# Side-chain substitutions in a minibinder against a Bartonella grahamii DUF1376 protein

The target is the DUF1376 domain-containing protein of Bartonella grahamii: MSGTDKMISEQRGGYITLLVCMYDKKAPIKEDFQTLARVCHCSQKKFAAIVEYLTQNNKLLQTDKGLWNARVEKELKEATWHKHREDKENVQ

The starting minibinder has 67 residues: DEFEELAKELKKLADEFAKAFGDEDLAADVRLYISSVSKSRSDPKGKEKQLKRIVKIFKKILKLVKQ

Predicted complex (target, then binder):
Amino acid sequence: MSGTDKMISEQRGGYITLLVCMYDKKAPIKEDFQTLARVCHCSQKKFAAIVEYLTQNNKLLQTDKGLWNARVEKELKEATWHKHREDKENVQ
Amino acid sequence: DEFEELAKELKKLADEFAKAFGDEDLAADVRLYISSVSKSRSDPKGKEKQLKRIVKIFKKILKLVKQ
């Protein structure tokens, strides 16, 4: 790495909040910027700028079902699959 | 200090989340976020509210995974 993180604190806070909402819902988050800005505790203008930044940097996907993230999708599939195998039965 | 206790709890939850989902990058992002917010003195009530929301969501998710 070049030594510094490119995200500023407000971008990172918004990013973390969106990812956690995606993990909680297990699905894309509808683009209701009024509600999402309130969840992230920032203005709608600031939130829109954060989403634009995250999308341009490939940290956020805008889909027809809402805001999404490829890493969240991958980790949810892996966690569910591993949990299902581990929890379901130890027949042996 | 409410903020400090929330930050401590969030770090713990982030580590548990990383183990459950394998998303170690998220745990690192949480620590970077807390460090940057802790050094800033602007909008302390807003920071506390945001931390509370994130903590609540992490707790909810971890409770469901541990069922």
């Amino acid at each position: 790495m070049s030594g510094t993180d490119k995200m500023i604190s407000e971008q990172r806070g918004g990013y973390i909040t969106l990812l956690v909402c995606m993990y909680d819902k297990k699905a894309p988050i509808k683009e209701d910027f009024q509600t999402l800005a309130r969840v992230c505790h920032c203005s709608q203008k600031k939130f829109a700028a954060i989403v634009e930044y995250l999308t341009q940097n490939n940290k956020l996907l805008q889909t027809d079902k809402g805001l999404w993230n490829a890493r969240v999708e991958k980790e949810l599939k892996e966690a569910t699959w591993h949990k299902h195998r581990e929890d379901k039965e130890n027949v042996q | 200090d409410e903020f400090e206790e929330l930050a401590k709890e969030l770090k713990k939850l982030a580590d548990e989340f990383a183990k459950a989902f394998g998303d170690e990058d998220l745990a690192a992002d949480v620590r970077l976020y807390i460090s940057s917010v802790s050094k800033s003195r602007s909008d302390p009530k807003g920071k506390e509210k945001q931390l509370k929301r994130i903590v609540k969501i992490f707790k909810k998710i971890l409770k469901l995974v541990k069922q």

The site is mostly helical. Target Ile16, Val20 and Tyr23 form a hydrophobic patch, bordered by target Arg12, Asp24 and Arg71 and a loop carrying target His41. Residues not marked as the target's belong to the three-helix binder.

All structures and outcomes described here are computed predictions, not experimental measurements. Each design is built from and compared with the baseline, the best design up to that point.

## Lys49Ala and Arg53Thr

Under Lys49Ala and Arg53Thr, the predicted interface becomes stronger. In helix 3, Lys49 only grazes target His41, whereas Ala49 rests against it and offers a backbone hydrogen bond. Thr53 also hydrogen-bonds to that histidine, replacing the bond from Arg53 to the backbone of target Val39. Shorter side chains may let the loop settle closer. Both substitutions enter the baseline.

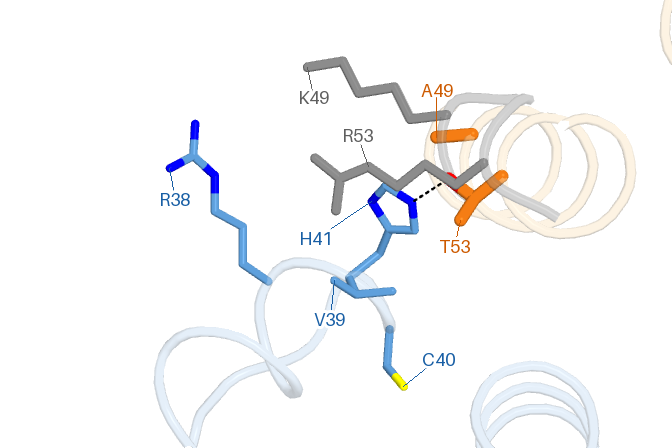
Lys49Ala and Arg53Thr beside target Val39 and His41, with old side chains gray, new ones orange and target residues blue. Each close-up shows one of several predicted models, with close polar atoms joined by dashes; the text counts only contacts that most of the models share.

## Phe17Ile, Asp23Ser and Tyr33Val

As a result of Phe17Ile, Asp23Ser and Tyr33Val, predicted affinity falls sharply. In the baseline, Phe17 meets target Tyr23, Asp23 forms a salt bridge with target Arg71, and Tyr33 covers target Gly13 and Ile16. The variant cannot be placed reliably, so these possible losses cannot be separated. The baseline stands.

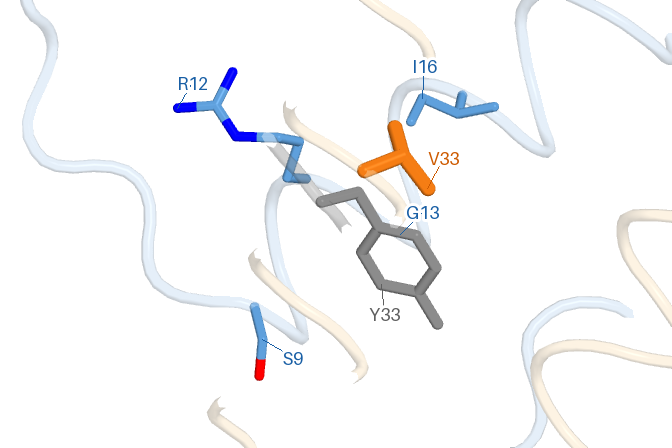
Tyr33Val, overlaid on the baseline pose, with target Ser9, Arg12, Gly13 and Ile16.

## Phe17Ile and Ala49Asp

According to the prediction, Phe17Ile and Ala49Asp make the binder worse at holding the target. Ile17 loses target Tyr23, Asp49 loses target His41, and the salt bridge from Asp29 to target Arg12 disappears. Either substitution could be responsible, and neither is kept.

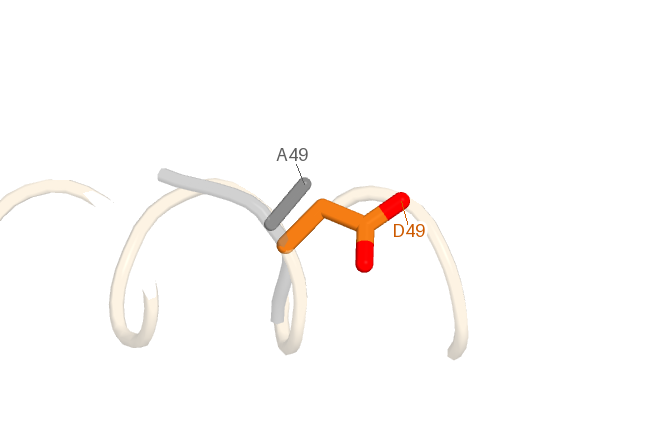
Ala49Asp, with the earlier binder overlaid on the new pose.

## Asp29Gln and Ser36Glu

Relative to the baseline, the design with Asp29Gln and Ser36Glu is expected to bind better. The salt bridge to target Arg12 moves along helix 2 from position 29 to Glu36, whose predecessor touches target Ser9. Gln29 hydrogen-bonds to the same arginine, and this shared hold may explain the gain. Both are carried forward.

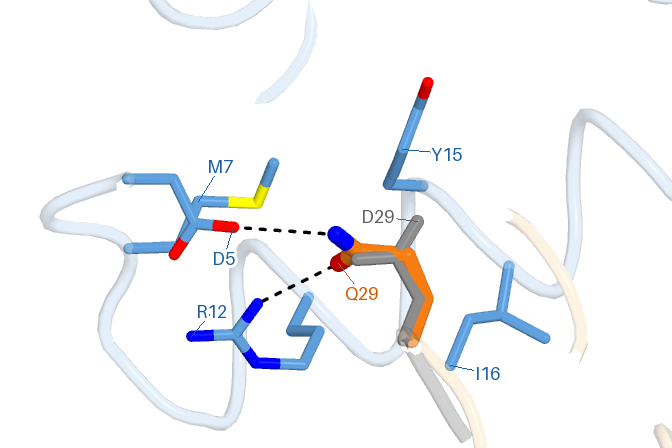
Asp29Gln with target Arg12, Tyr15 and Ile16.

## Tyr33Leu and Gln50His

Introducing Tyr33Leu and Gln50His greatly decreases predicted affinity. The binder docks differently: Leu33 lies against target Thr17, Val20 and Val39, while His50 lacks the glutamine's contacts and merely brushes target Asp24. The tyrosine ring over target Gly13 may help set the orientation, although its effect is not isolated. The baseline is retained.

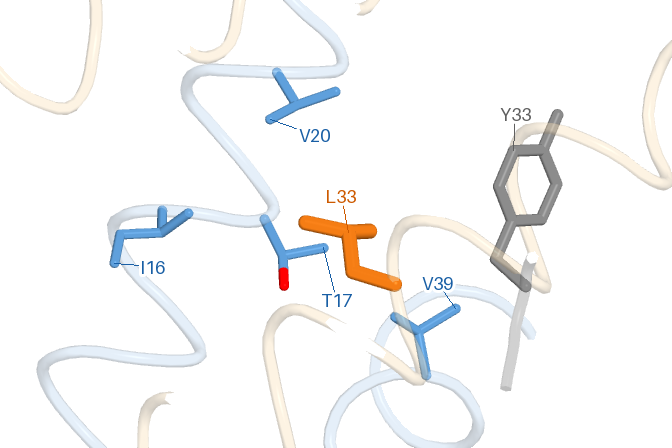
Tyr33Leu, with the earlier binder overlaid on the new pose, near target Thr17, Val20 and Val39.

## Ala20Arg and Leu26Phe

Under Ala20Arg and Leu26Phe, the modelled interface becomes weaker. Position 20, already peripheral, finds no stable partner as arginine. Phe26 keeps the leucine's contacts with target Ile16, Leu19 and Tyr23 and adds target Val20, but Gln29 leaves target Ile16, and Asp23 approaches the like-charged target Glu75. The larger ring may disturb its neighbours. Neither is adopted.

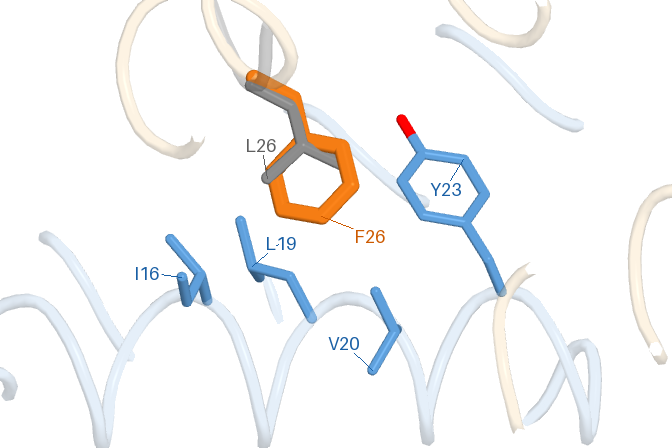
Leu26Phe among target Ile16, Leu19, Val20 and Tyr23.

## Phe21Ile, Gln50Val and Lys60Arg

As a result of Phe21Ile, Gln50Val and Lys60Arg, computed affinity increases. In helix 1, Ile21 keeps target Tyr23 and exchanges target Leu76 for target Trp81 and a backbone hydrogen bond to target Thr80. Val50 gives up hydrogen bonds to target Gly13 and Thr17 but stays against target His41, and Arg60 preserves the salt bridge to target Asp24. The new contacts at position 21 are a plausible but unproven cause. All three join the baseline.

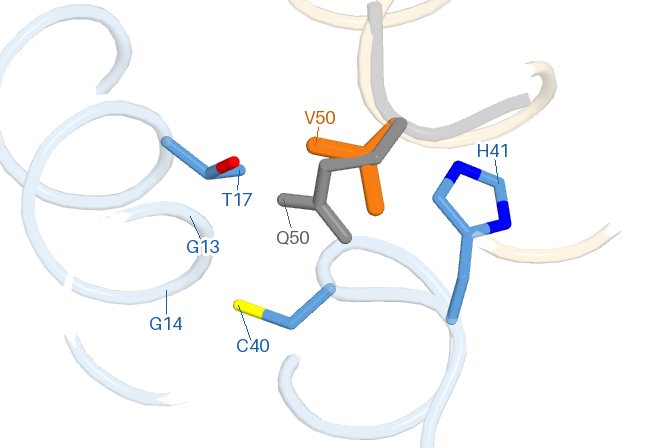
Gln50Val with target Gly13, Thr17, Cys40 and His41.

## Leu26Phe, Gly46Ala and Phe58Lys

According to the prediction, Leu26Phe, Gly46Ala and Phe58Lys loosen the binder's hold. Phe26 trades target Tyr23 for target Val20, which position 58 no longer reaches. The binder shifts, separating positions 46, 49 and 50 from target His41. A lysine probably suits the hydrophobic patch poorly, and Phe26 may again be too bulky. The design is set aside.

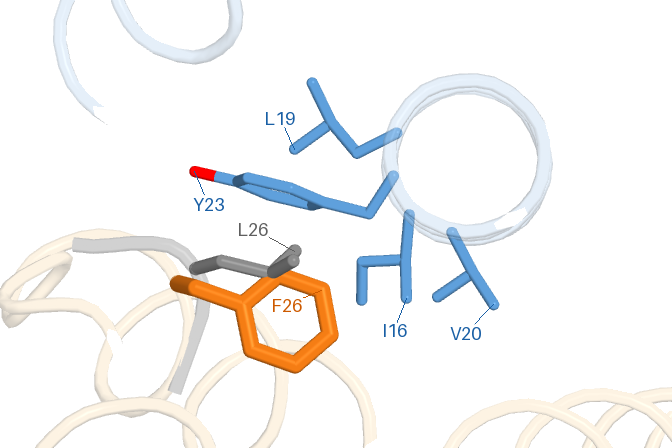
Leu26Phe beside target Ile16, Leu19, Val20 and Tyr23.

## Asp25Glu, Lys56Ser and Ile57Leu

Relative to the baseline, the design with Asp25Glu, Lys56Ser and Ile57Leu is expected to bind about equally well. Glu25 still meets target Arg71, and Leu57 still meets target Val20 and Asp24, as befits conservative exchanges. Position 56 has no lasting contact in either form. The baseline is unchanged.

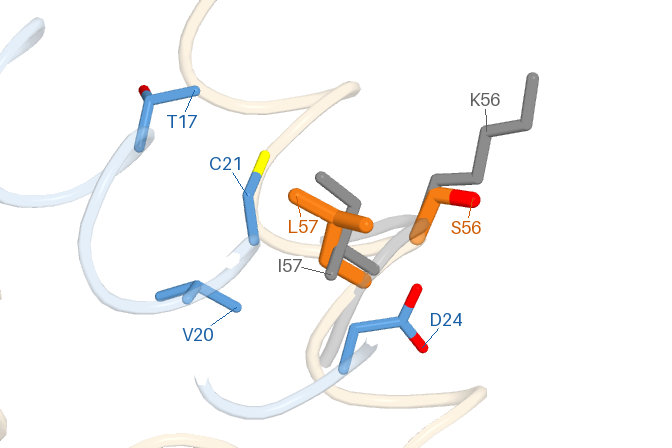
Ile57Leu and Lys56Ser with target Val20 and Asp24.

## Ile21Asp and Leu32Arg

Introducing Ile21Asp and Leu32Arg severely reduces predicted affinity, and no dependable binding arrangement emerges. An acid replaces the hydrophobic contact with target Tyr23 and Trp81, and a positive charge replaces the leucine against target Arg12. Either mismatch could be costly, and both substitutions are dropped.

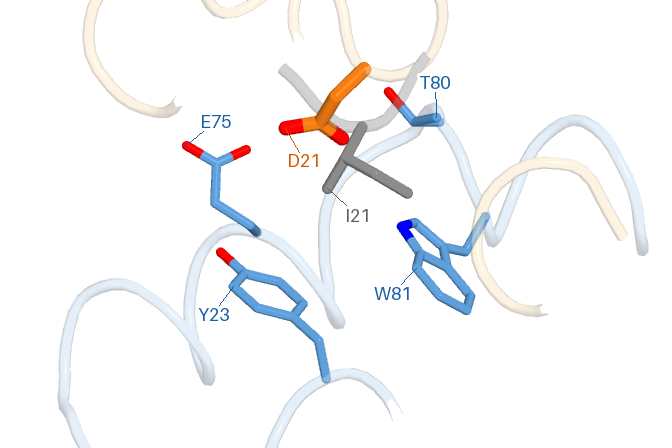
Ile21Asp, overlaid on the baseline pose, with target Tyr23, Thr80 and Trp81.

## Phe17Met, Ala20Pro and Lys47Met

Under Phe17Met, Ala20Pro and Lys47Met, the predicted interface becomes much weaker. Met17 loses the ring's contact with target Tyr23, while position 20 remains marginal and position 47 stays off the interface. These modest changes hardly explain so large a fall, but proline may distort helix 1. None is retained.

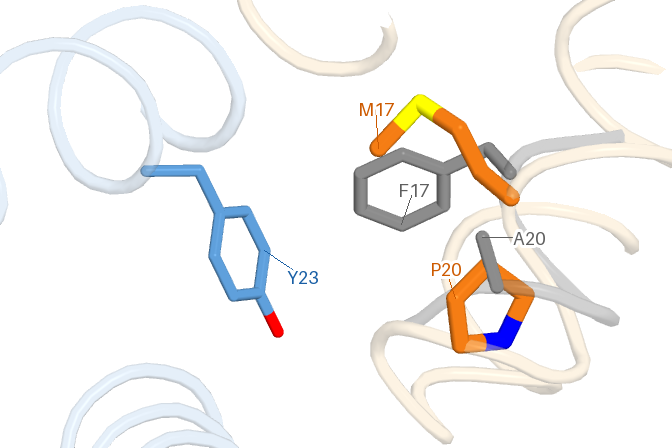
Phe17Met and Ala20Pro with target Tyr23.

## Leu32Asn and Arg60Lys

As a result of Leu32Asn and Arg60Lys, computed affinity drops steeply, and the binder's placement becomes uncertain. Lys60 pairs with target Asp24 in earlier baselines, so suspicion falls on the loss of Leu32, which probably supports the aliphatic stem of target Arg12. The baseline stands.

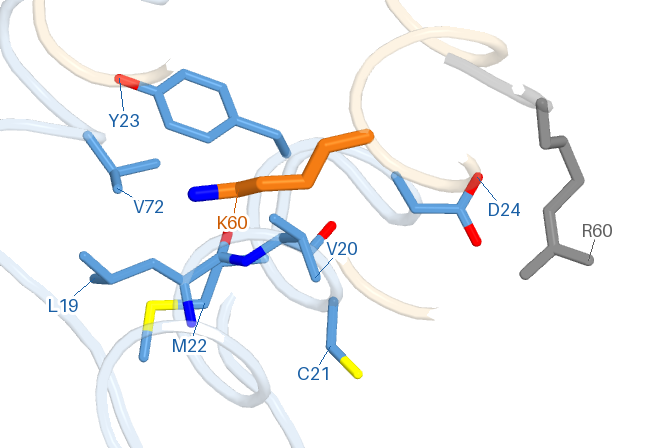
Arg60Lys, overlaid on the baseline pose, with target Val20, Tyr23 and Asp24.

## Gln29Ile and Ile57Tyr

According to the prediction, Gln29Ile and Ile57Tyr make the binder no better or worse at holding the target. Ile29 replaces the hydrogen bond to target Arg12 with packing and loses target Tyr15. Tyr57 adds target Cys21 to the existing contacts. Both positions appear tolerant, though opposing effects could cancel. Neither is carried forward.

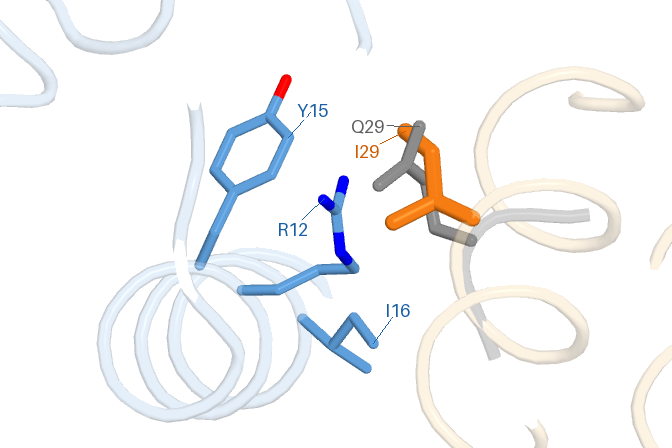
Gln29Ile with target Arg12, Tyr15 and Ile16.

## Leu26Ser and Ile54Trp

Relative to the baseline, the design with Leu26Ser and Ile54Trp is expected to bind far worse. Both original residues touch target Ile16. Serine probably removes needed hydrophobic surface and tryptophan may overfill its space, but there is no trustworthy complex to confirm either idea. Both are discarded.

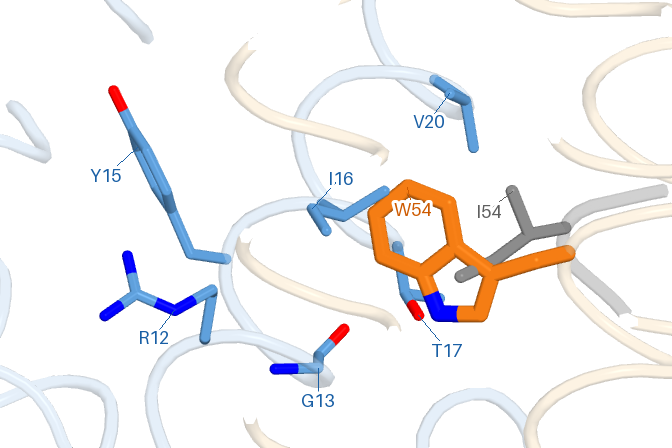
Ile54Trp, overlaid on the baseline pose, with target Ile16, Thr17 and Val20.

## Val30Lys, Thr53Ile and Arg60Pro

Introducing Val30Lys, Thr53Ile and Arg60Pro greatly lowers predicted affinity and leaves the docking unresolved. Lysine brings charge where valine meets target Ile16, and isoleucine lacks the hydroxyl for bonding to target His41. Proline cannot pair with target Asp24 and may bend helix 3. The baseline remains.

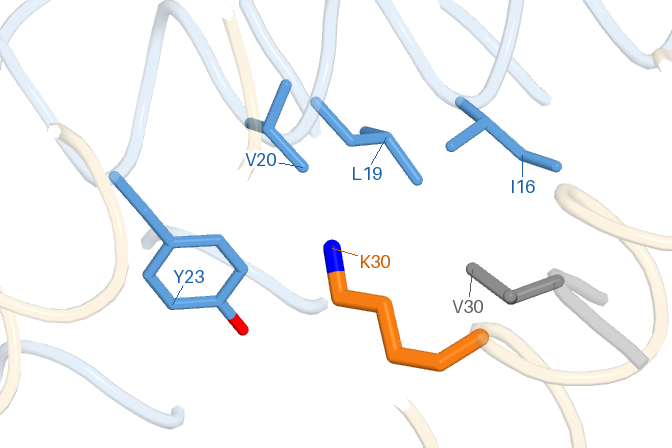
Val30Lys, overlaid on the baseline pose, with target Ile16, Leu19, Val20 and Tyr23.

## Lys47Gln and Arg60Met

Under Lys47Gln and Arg60Met, the modelled interface becomes neither stronger nor weaker. Position 47 has no regular partner before or after. Met60 only skims target Asp24, which suggests that the lost salt bridge contributes little. Neither substitution is taken up.

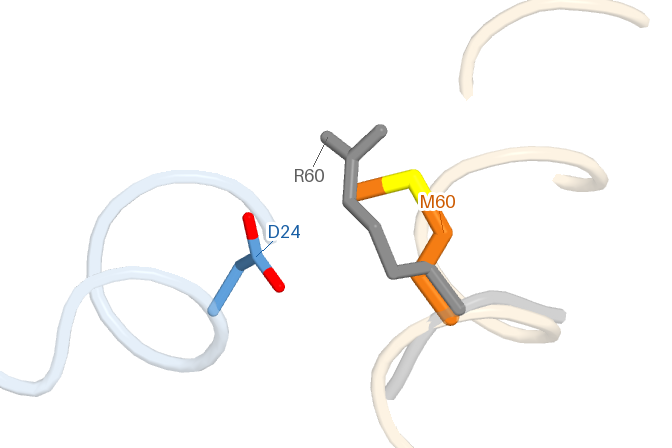
Arg60Met with target Asp24.

## Leu32His, Val50Asp and Thr53Ile

As a result of Leu32His, Val50Asp and Thr53Ile, predicted affinity decreases greatly, with no well-defined complex. The substitutions alter the packing against target Arg12 and both packing and hydrogen bonding at target His41, so the damage may arise in either region. None is kept.

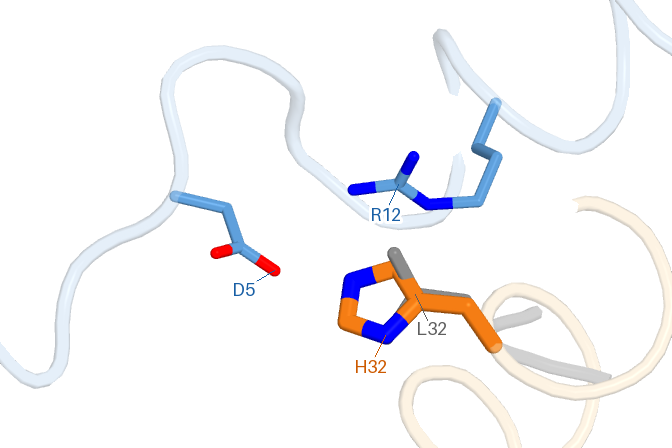
Leu32His, overlaid on the baseline pose, with target Asp5 and Arg12.

## The resulting design and the target's preferences

The best design overall is: DEFEELAKELKKLADEFAKAIGDEDLAAQVRLYISEVSKSRSDPKGKEAVLKTIVKIFKRILKLVKQ

It carries Phe21Ile, Asp29Gln, Ser36Glu, Lys49Ala, Gln50Val, Arg53Thr and Lys60Arg. Its interface is modelled with confidence, and it is predicted to bind far better than the starting design.

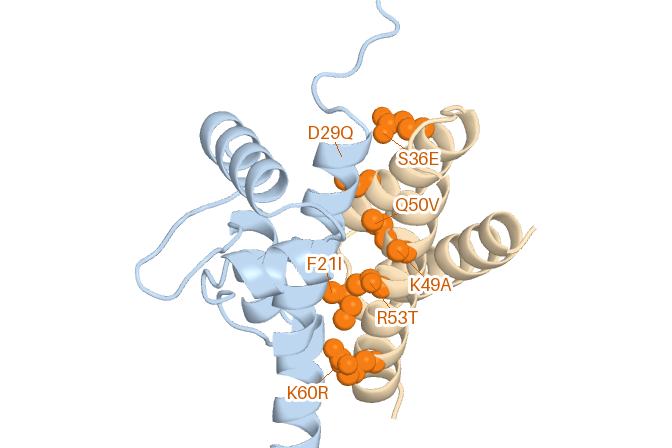
The final complex, with the target pale blue, the binder pale orange and substituted side chains as orange spheres.

Because substitutions always come in groups, preferences at single positions remain inferences. The predictions favor a hydrophobic face of Leu26, Val30, Ile54, Phe58 and Ile61 over target Ile16, Val20 and Tyr23. Around it they favor aromatic rings at positions 17 and 33, Ile21 against target Trp81, and a retained Asp23 opposite target Arg71. Target Arg12 is best served by Leu32 with an acidic Glu36, and target His41 by the small, uncharged Ala49, Val50 and Thr53, the last supplying a hydroxyl.

Positions 25, 29, 47, 56, 57 and 60 appear more forgiving. The predictions disfavor charge at positions 21, 30, 49, 50 and 58, polar replacements for Leu26 or Leu32, extra bulk at positions 26 and 54, and proline within the helices.